Side-chain changes in a minibinder against an Actinomycetes DUF4878 domain-containing protein

Target sequence, possibly one domain of the protein: MAAAVTGVLVLRDSDPGAEPGAKGARKLVMAYIDALADDDMREACHLLHPKVASSMAQADGGCPGAMRSQTGDRLSGKERSKVGDIDVGAARVEGEGKVARVEVSAGSGGSRKSTVTVERVDGHWRVLED

Starting binder, 85 residues: MKKKEFEKIIEKLVKSTNLATDAVSLVMDAMVEFGVVTKEDIEEIKKQIKKIFAKSKDKEKYEKFKLQFNLNSKLYILVKGDDDD

Structure prediction before any mutation:
């Protein structure tokens, strides 16, 4: 007897950032933004570069605790909705494939723009610095 | 003026705790209170933070602060500085 597991039908990318190049970098940033929008700070921490996550290790609750106190607990419901509406745009790969800058935008017509930087660590893109 | 007052507050907040994570939280609170909404303001704050830590010679706390603040200030601008017009 075997229980059928609905997880067999889940074909989503459970390992964001594994893919090299611009496409993988964009996927990692989308996953990071989604984690923040969902208040999933353990997942957000998993997507951070290890040196960023380790910089938070001494906080109460480690990296997830720091992320809650610095970000999650500061967002009203309206502001969290704005996080979910951040658009992820083009990625520019630099540093011989090891660094990417991913455009992000918010606001009406994408009027507010910034970049998220990711670096390749042990075969995965991870968020580091701005 | 208001800028000089804010700089003194930032320095006091950074020095008030030994934990970089707590210092980042306190600076972010001050940014909200003083209505910081532009990238230019954020870059000026980063310069002030660098000066404060250069004087204290606490390189480890600065590196931790920088990594966390750079991460948080990116989201801050996208969310708090949003002008829907």
């Amino acid at each position: 007897m075997a229980a059928a597991v609905t997880g067999v039908l889940v074909l989503r990318d459970s390992d964001p950032g594994a893919e090299p190049g611009a496409k993988g970098a964009r996927k990692l940033v989308m996953a990071y933004i989604d984690a923040l929008a969902d208040d999933d700070m353990r997942e957000a921490c998993h997507l951070l570069h290890p040196k960023v996550a380790s910089s938070m290790a001494q906080a109460d609750g480690g990296c997830p605790g720091a992320m809650r106190s610095q970000t999650g607990d500061r967002l009203s419901g309206k502001e969290r909705s704005k996080v979910g509406d951040i658009d992820v745009g083009a990625a520019r790969v630099e540093g011989e494939g090891k660094v990417a800058r991913v455009e992000v935008s918010a606001g009406s017509g994408g009027s507010r723009k910034s970049t998220v930087t990711v670096e390749r660590v042990d075969g995965h893109w991870r968020v580091l610095e701005d | 003026m208001k800028k000089k007052e804010f700089e003194k507050i930032i320095e006091k907040l950074v020095k008030s705790t030994n934990l970089a994570t707590d210092a980042v939280s306190l600076v972010m609170d001050a940014m909200v209170e003083f209505g910081v909404v532009t990238k230019e303001d954020i870059e000026e704050i980063k310069k002030q933070i660098k000066k404060i830590f250069a004087k204290s010679k606490d390189k480890e706390k600065y590196e931790k602060f920088k990594l966390q603040f750079n991460l948080n200030s990116k989201l801050y601008i996208l969310v708090k500085g949003d002008d829907d017009d």

The binder's fourth helix supplies most of the starting interface. Its L71, L75 and L78 lie along a nonpolar surface that includes target Y32, L36, L48, I86 and V104, while its Q68 and N72 hydrogen-bond to target Q70. The second helix sits against target A59, A66, Q70 and R74. All structures and binding outcomes here are computed predictions, not laboratory measurements.

1. Carrying M28→N and D29→A, the binder is predicted to bind far more weakly than the starting design. In the second helix, M28 rests against target R74 and D29 forms a salt bridge with it. The shorter, polar asparagine only grazes target Q70, and the alanine finds no lasting partner. Losing hold of the arginine may explain the drop, though the two changes cannot be separated.

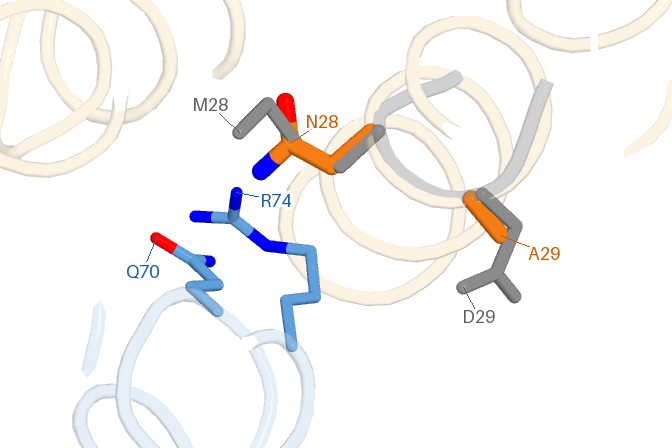
M28→N and D29→A near target Q70 and R74, with old side chains gray, new ones orange and target residues blue. Each close-up shows one of several predicted models, with close polar atoms joined by dashes; a bond that most other predictions lack is treated as absent in the text.

2. The K64→G, I77→V variant binds much less strongly than the starting design in the model. Originally K64 leans on target S55 and I77 brushes target R112. The variant has no reliable placement, so its contacts cannot explain the result. Glycine removes the side chain and may also loosen the fourth helix.

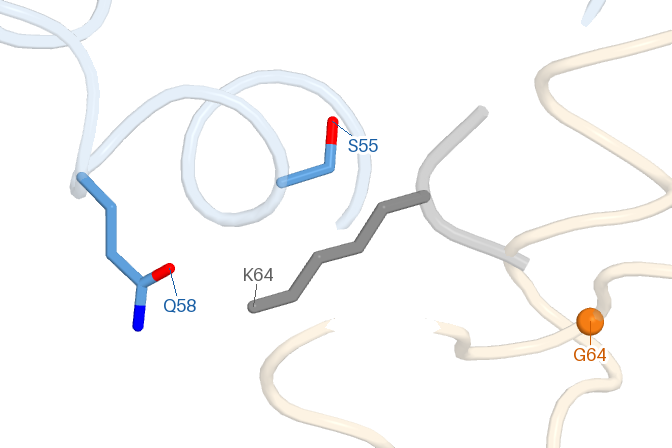
K64→G, laid onto the earlier design's pose, with target S55 and Q58.

3. Once V24→E, K39→L, K64→R and L71→M are introduced, the predicted interaction weakens sharply. Methionine at 71 keeps target L48 but exchanges target Y32 and M67 for V52 and E129. Leucine at 39 loses the lysine's hydrogen bond to the backbone of target K113. Binder E24 hydrogen-bonds to target Q70, where valine had packed, and R64 stays against target S55, but the neighboring L19 and T21 lose contacts.

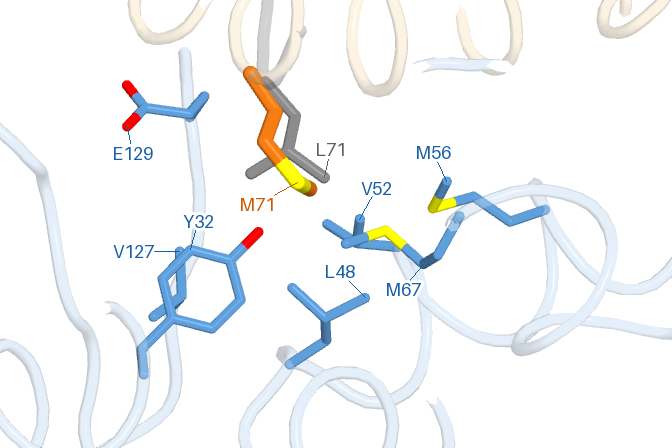
L71→M among target Y32, L48, V52, M56, M67, V127 and E129.

4. With L19→D, L67→P, K74→R and L78→Q, the binder is greatly impaired in modelled binding. Position 19 leaves target Q58, position 67 loses its packing against target K51 and V52, and position 74 trades a hydrogen bond to the target T115 backbone for contact with target S114 and V116. Glutamine at 78 keeps target I86 and bonds to target R112, but gives up the V104–A106 strand. Lost nonpolar contact and a proline within a helix are both plausible costs.

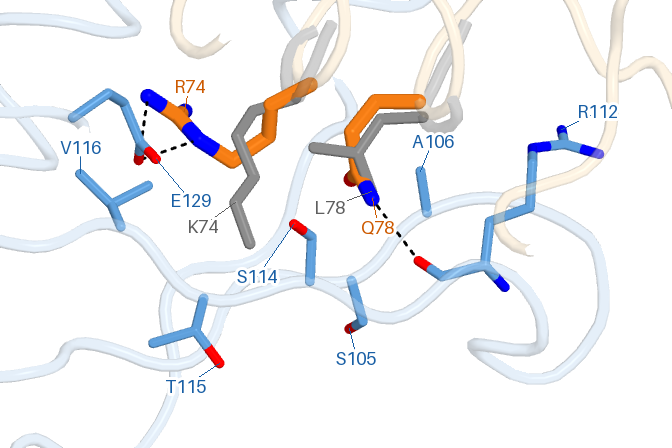
L78→Q and K74→R with target S105, A106, R112, S114, T115, V116 and E129.

5. The N70→R, N72→H, K74→S, I77→G variant is expected to bind less strongly than the starting design. Binder R70 forms a salt bridge with target D130, and H72 fits against target M67, Q70 and T71. Serine at 74 bonds to target E129 in place of the T115 backbone, while position 77 still only skims target R112. The new contacts may be outweighed by that lost backbone bond or by glycine destabilizing the helix.

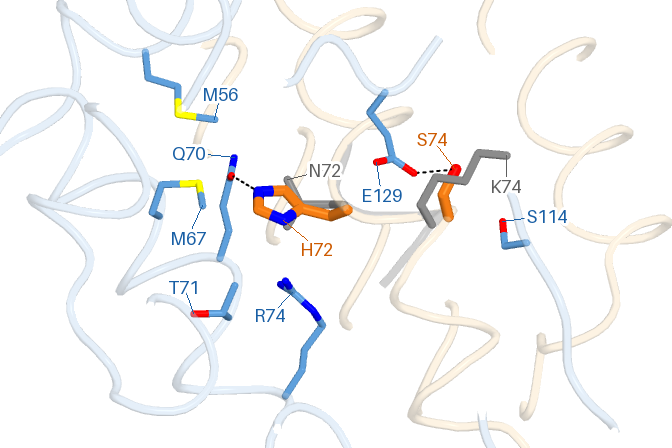
K74→S and N72→H with target M67, Q70, T71, S114 and E129.

6. Once L71→I and D84→A are introduced, the computed interaction persists essentially unaltered, and the starting design is kept. Isoleucine retains target L48 and swaps target Y32 and M67 for V52 and E129, while position 84 remains at the fringe. Methionine makes the same swap in variant 3, which suggests that this shift alone does not account for that loss.

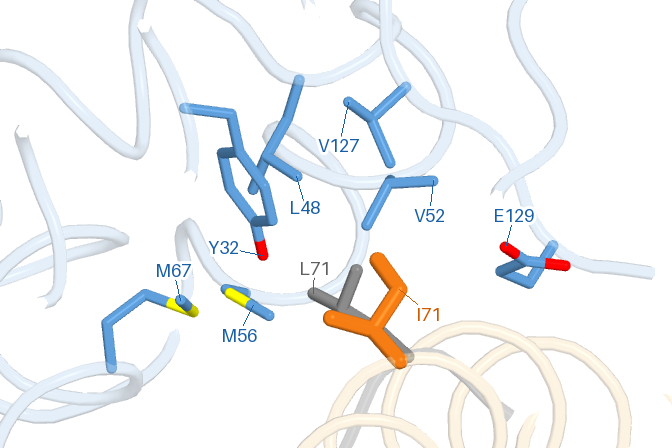
L71→I among target Y32, L48, V52, M56, M67, V127 and E129.

7. Carrying S25→A and M28→T, the binder is improved in predicted binding and becomes the best design so far. Position 25 gives up a backbone hydrogen bond to target R74 and settles against target Q70. Threonine at 28 loses the methionine's contact with target R74, but D29 now packs there alongside its salt bridge, and V79 reaches target K82 and V83. Alanine's preference for helices may help, although neither change is tested alone. Both are carried forward.

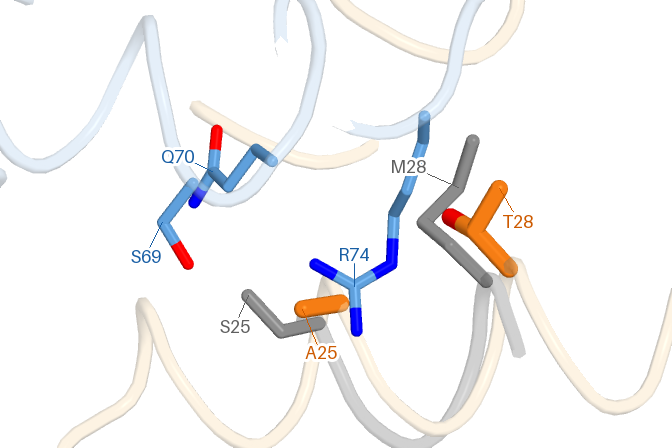
S25→A and M28→T beside target S69, Q70 and R74.

8. The D29→E, Q68→R, L78→M, D84→G variant is predicted to bind far less strongly than variant 7. No dependable bound arrangement emerges. Beforehand, D29 pairs with target R74, Q68 hydrogen-bonds to target S55 and Q70, L78 covers target I86 and V104–A106, and D84 is free. Arginine may fit poorly in the glutamine's polar niche, but there are no new contacts to confirm this.

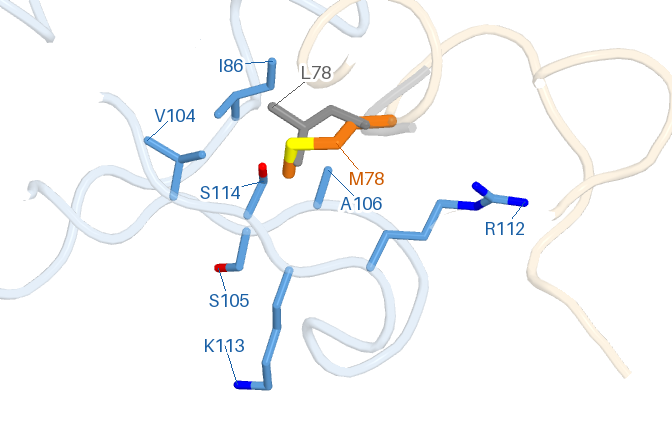
L78→M with target I86, V104, S105, A106 and R112.

9. Once N72→M, K74→M, I77→V and D82→E are introduced, the modelled interaction weakens relative to variant 7. Position 72 loses its hydrogen bond to target T71. Methionine at 74 abandons the lysine's bonds to target T115 and E129 for a nonpolar patch around target Y32, I33, I86 and V104. The backbones of V77 and E82 bond to target R112. The added hydrophobic contact apparently does not repay the polar links lost.

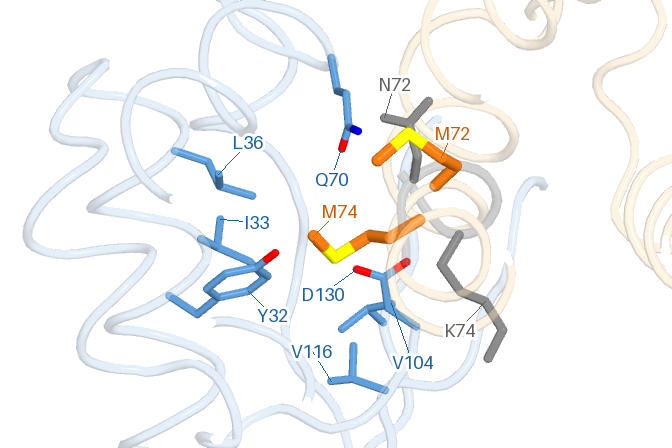
K74→M and N72→M with target Y32, I33, Q70, V104 and D130.

10. With K66→R and K80→L, the binder is severely impaired in computed binding compared with variant 7. Neither residue at 66 holds a steady contact here. Leucine at 80 still touches target E79 but cannot form the lysine's salt bridge, and binder K39 and N72 also lose hydrogen bonds. Placing a nonpolar group beside that carboxylate is a likely cost.

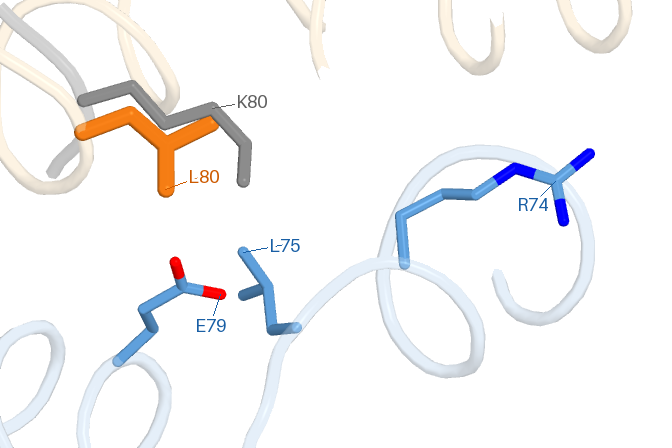
K80→L beside target R74, L75 and E79.

11. The L19→V, A25→K variant binds less strongly than variant 7 in the prediction. The shorter valine no longer reaches target Q58. Lysine at 25 lies on target S69 instead of Q70 and brings its positive charge close to target R74, against which D29 stops packing. Both the repulsion and the lost loop contact could contribute.

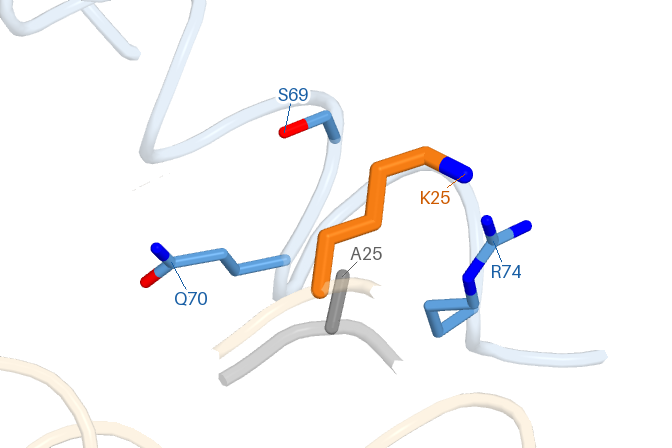
A25→K beside target S69, Q70 and R74.

12. Once L19→E, D29→Y, Q68→F and L71→V are introduced, the expected interaction weakens greatly. The complex is too uncertain to read new contacts from. Chemically, phenylalanine cannot reproduce the side-chain hydrogen bonds from Q68 to target S55 and Q70, and tyrosine cannot form the salt bridge to target R74. Valine has less reach toward target Y32 and L48, and glutamate puts a charge where leucine met target Q58.

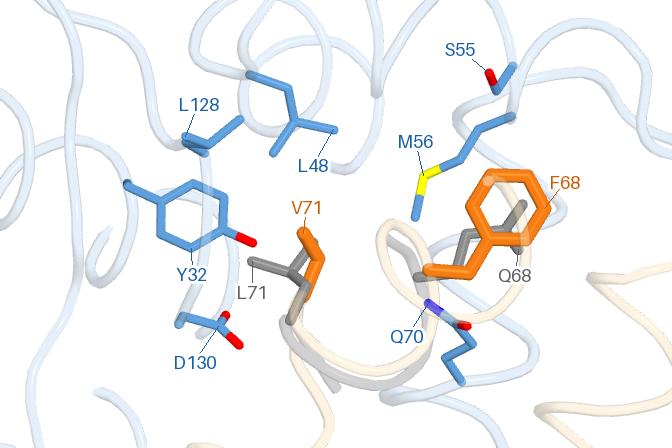
L71→V and Q68→F with target Y32, L48, S55, M56 and Q70.

13. Carrying K64→F, L75→I, I77→M and L78→V, the binder falls far below variant 7 in predicted binding. Positions 64 and 77 change little in their contacts, and I75 keeps target L36 while adding target T71. Valine at 78 holds target I86 and A106 but loses V104, S105 and S114, along with the backbone bond to target R112. Reduced reach may be responsible, as may two β-branched residues, which suit a helix less well than leucine.

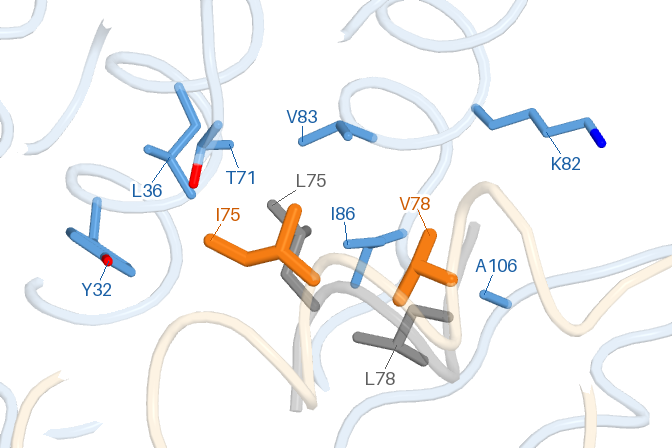
L78→V and L75→I with target L36, T71, V83, I86 and A106.

14. The A25→N, L67→I, Q68→F, D83→E variant is computed to bind much less strongly than variant 7. Its position on the target is unresolved. Before the changes, A25 touches target Q70, L67 touches target K51 and D83 pairs with target R112. As in variants 8 and 12, replacing Q68 coincides with an uncertain complex, suggesting that its hydrogen bonds help locate the fourth helix.

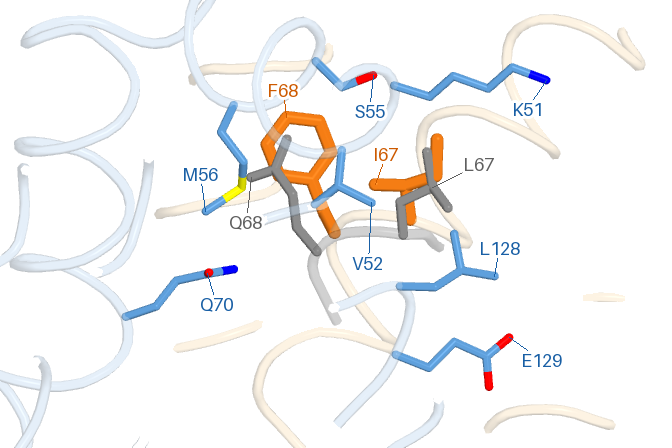
Q68→F and L67→I with target K51, V52, S55, M56 and Q70.

15. Once L67→A, K80→R, D83→E and D84→N are introduced, the predicted interaction weakens. Binder R80 and E83 preserve the salt bridges to target E79 and R112, respectively, R80 adds a bond to the target R74 backbone, and position 84 stays free. Alanine at 67 loses target K51, and L71 slips off target L48. With the charge pairs intact, thinner packing seems the likelier cause.

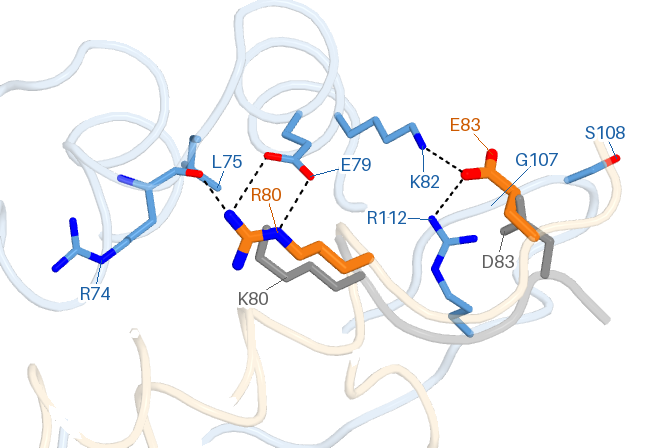
K80→R and D83→E with target R74, E79, K82 and R112.

16. With K64→S, L71→T, L75→F and V79→A, the binder is heavily impaired in modelled binding. Serine hydrogen-bonds to target S55, but the small, polar threonine only grazes target Y32 and L48. Phenylalanine extends beyond target L36 to Y32, I33 and V116, while position 79 moves from target K82 and V83 to target L75 and E79. Extra bulk at 75 does not appear to compensate for smaller side chains a turn to either side.

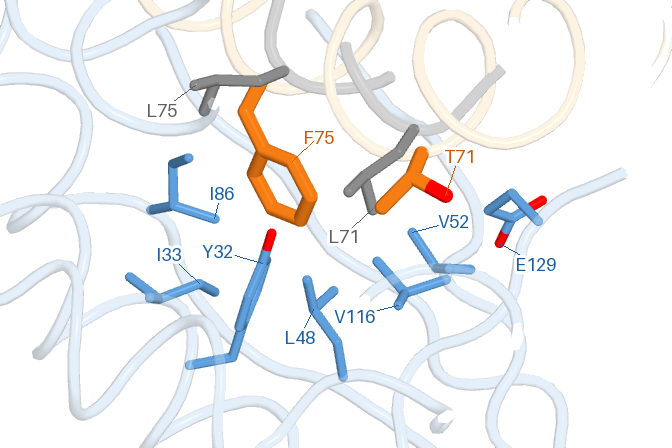
L71→T and L75→F with target Y32, I33, L48, V52 and V116.

17. The D29→A, L67→T, L75→H, D85→Q variant is expected to bind far less strongly than variant 7. Position 29 loses its salt bridge to target R74, position 67 shifts from target K51 to V52, and position 85 remains peripheral. Histidine at 75 leaves target L36 for T71. Polar replacements for two leucines probably match this largely nonpolar surface poorly, though no single change is isolated.

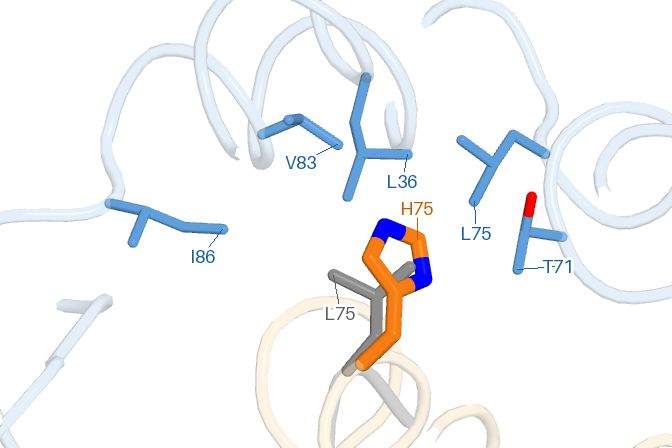
Binder L75→H among target L36, T71, L75, V83 and I86.

18. Once N70→F, L71→Y, K74→A and D82→W are introduced, the computed interaction weakens drastically. The model offers no trustworthy docking. The changes remove the side chains that link N70 to the target D130 backbone and K74 to target T115 and E129. Tyrosine may also crowd the leucine's place by target Y32 and L48, whereas D82 has only a glancing contact with target R112 to lose.

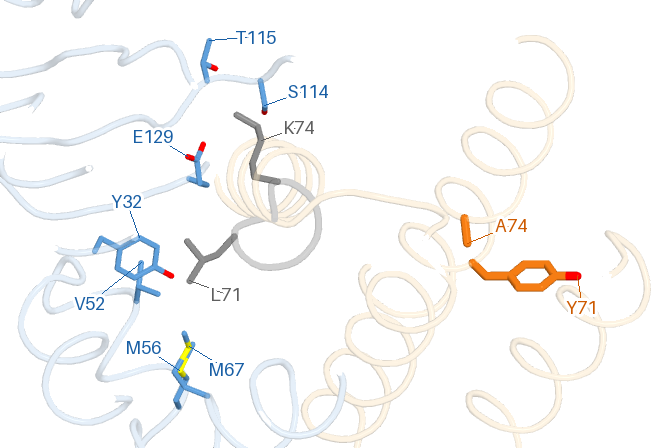
L71→Y and K74→A, laid onto the earlier design's pose, with target Y32, V52, M67, T115 and E129.

19. Carrying D29→A, K66→R, N72→Q and I77→E, the binder is improved over variant 7 in predicted binding, and all four changes are kept. Binder R66 forms a salt bridge with target D130. The longer amide at 72 hydrogen-bonds to target Q70 instead of T71 and lies against both. A29 still touches target R74 without a salt bridge, and E77 sits loosely near target R112, where its charge may help. Since D29→A and K66→R also occur in variants predicted to be much weaker, their effects may depend on the accompanying changes.

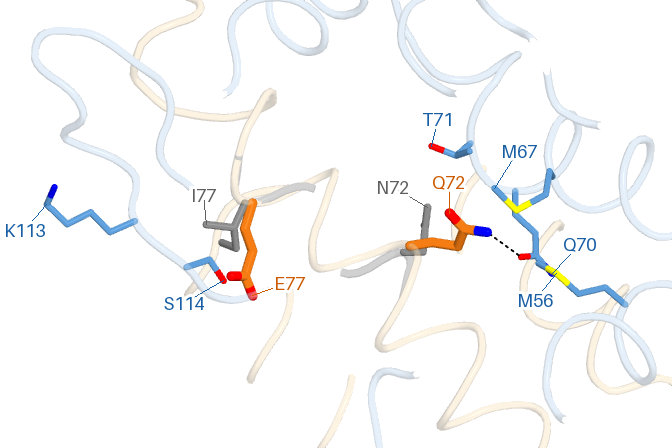
N72→Q and I77→E with target M56, M67, Q70, T71, K113 and S114.

Variant 19 is the best design overall and is predicted to bind far better than the start. It carries S25→A, M28→T, D29→A, K66→R, N72→Q and I77→E.

Final binder: MKKKEFEKIIEKLVKSTNLATDAVALVTAAMVEFGVVTKEDIEEIKKQIKKIFAKSKDKEKYEKFRLQFNLQSKLYELVKGDDDD

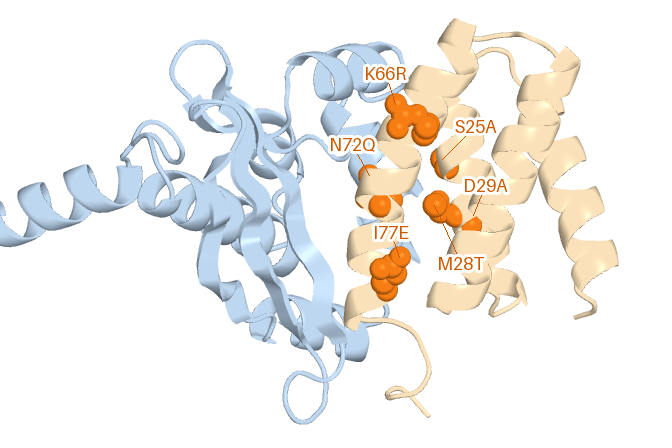
The final complex, with the target pale blue, the binder pale orange and side chains that differ from the start as orange spheres.

For this target, the predictions favor a helix with an aliphatic face: L67 against target K51 and V52, L71 against target Y32 and L48, L75 against target L36 and V83, L78 against target I86 and V104–A106, and V79 against target K82 and V83. Isoleucine appears tolerated at 71. Beside that face, they favor glutamines at 68 and 72 to hydrogen-bond with target Q70, with Q68 also engaging target S55. Around the rim they favor complementary charges, with binder R66, K74, K80 and D83 meeting target D130, E129, E79 and R112, respectively. On the second helix, small residues at 25, 28 and 29 are sufficient, and the salt bridge to target R74 is dispensable in the final context.

The predictions disfavor variants that shrink the interface leucines or make them polar, replace Q68 or K74, remove the positive charge at 80, place lysine near target R74, or put glycine or proline in the fourth helix. Every variant combines changes, so each preference at a single position remains an inference.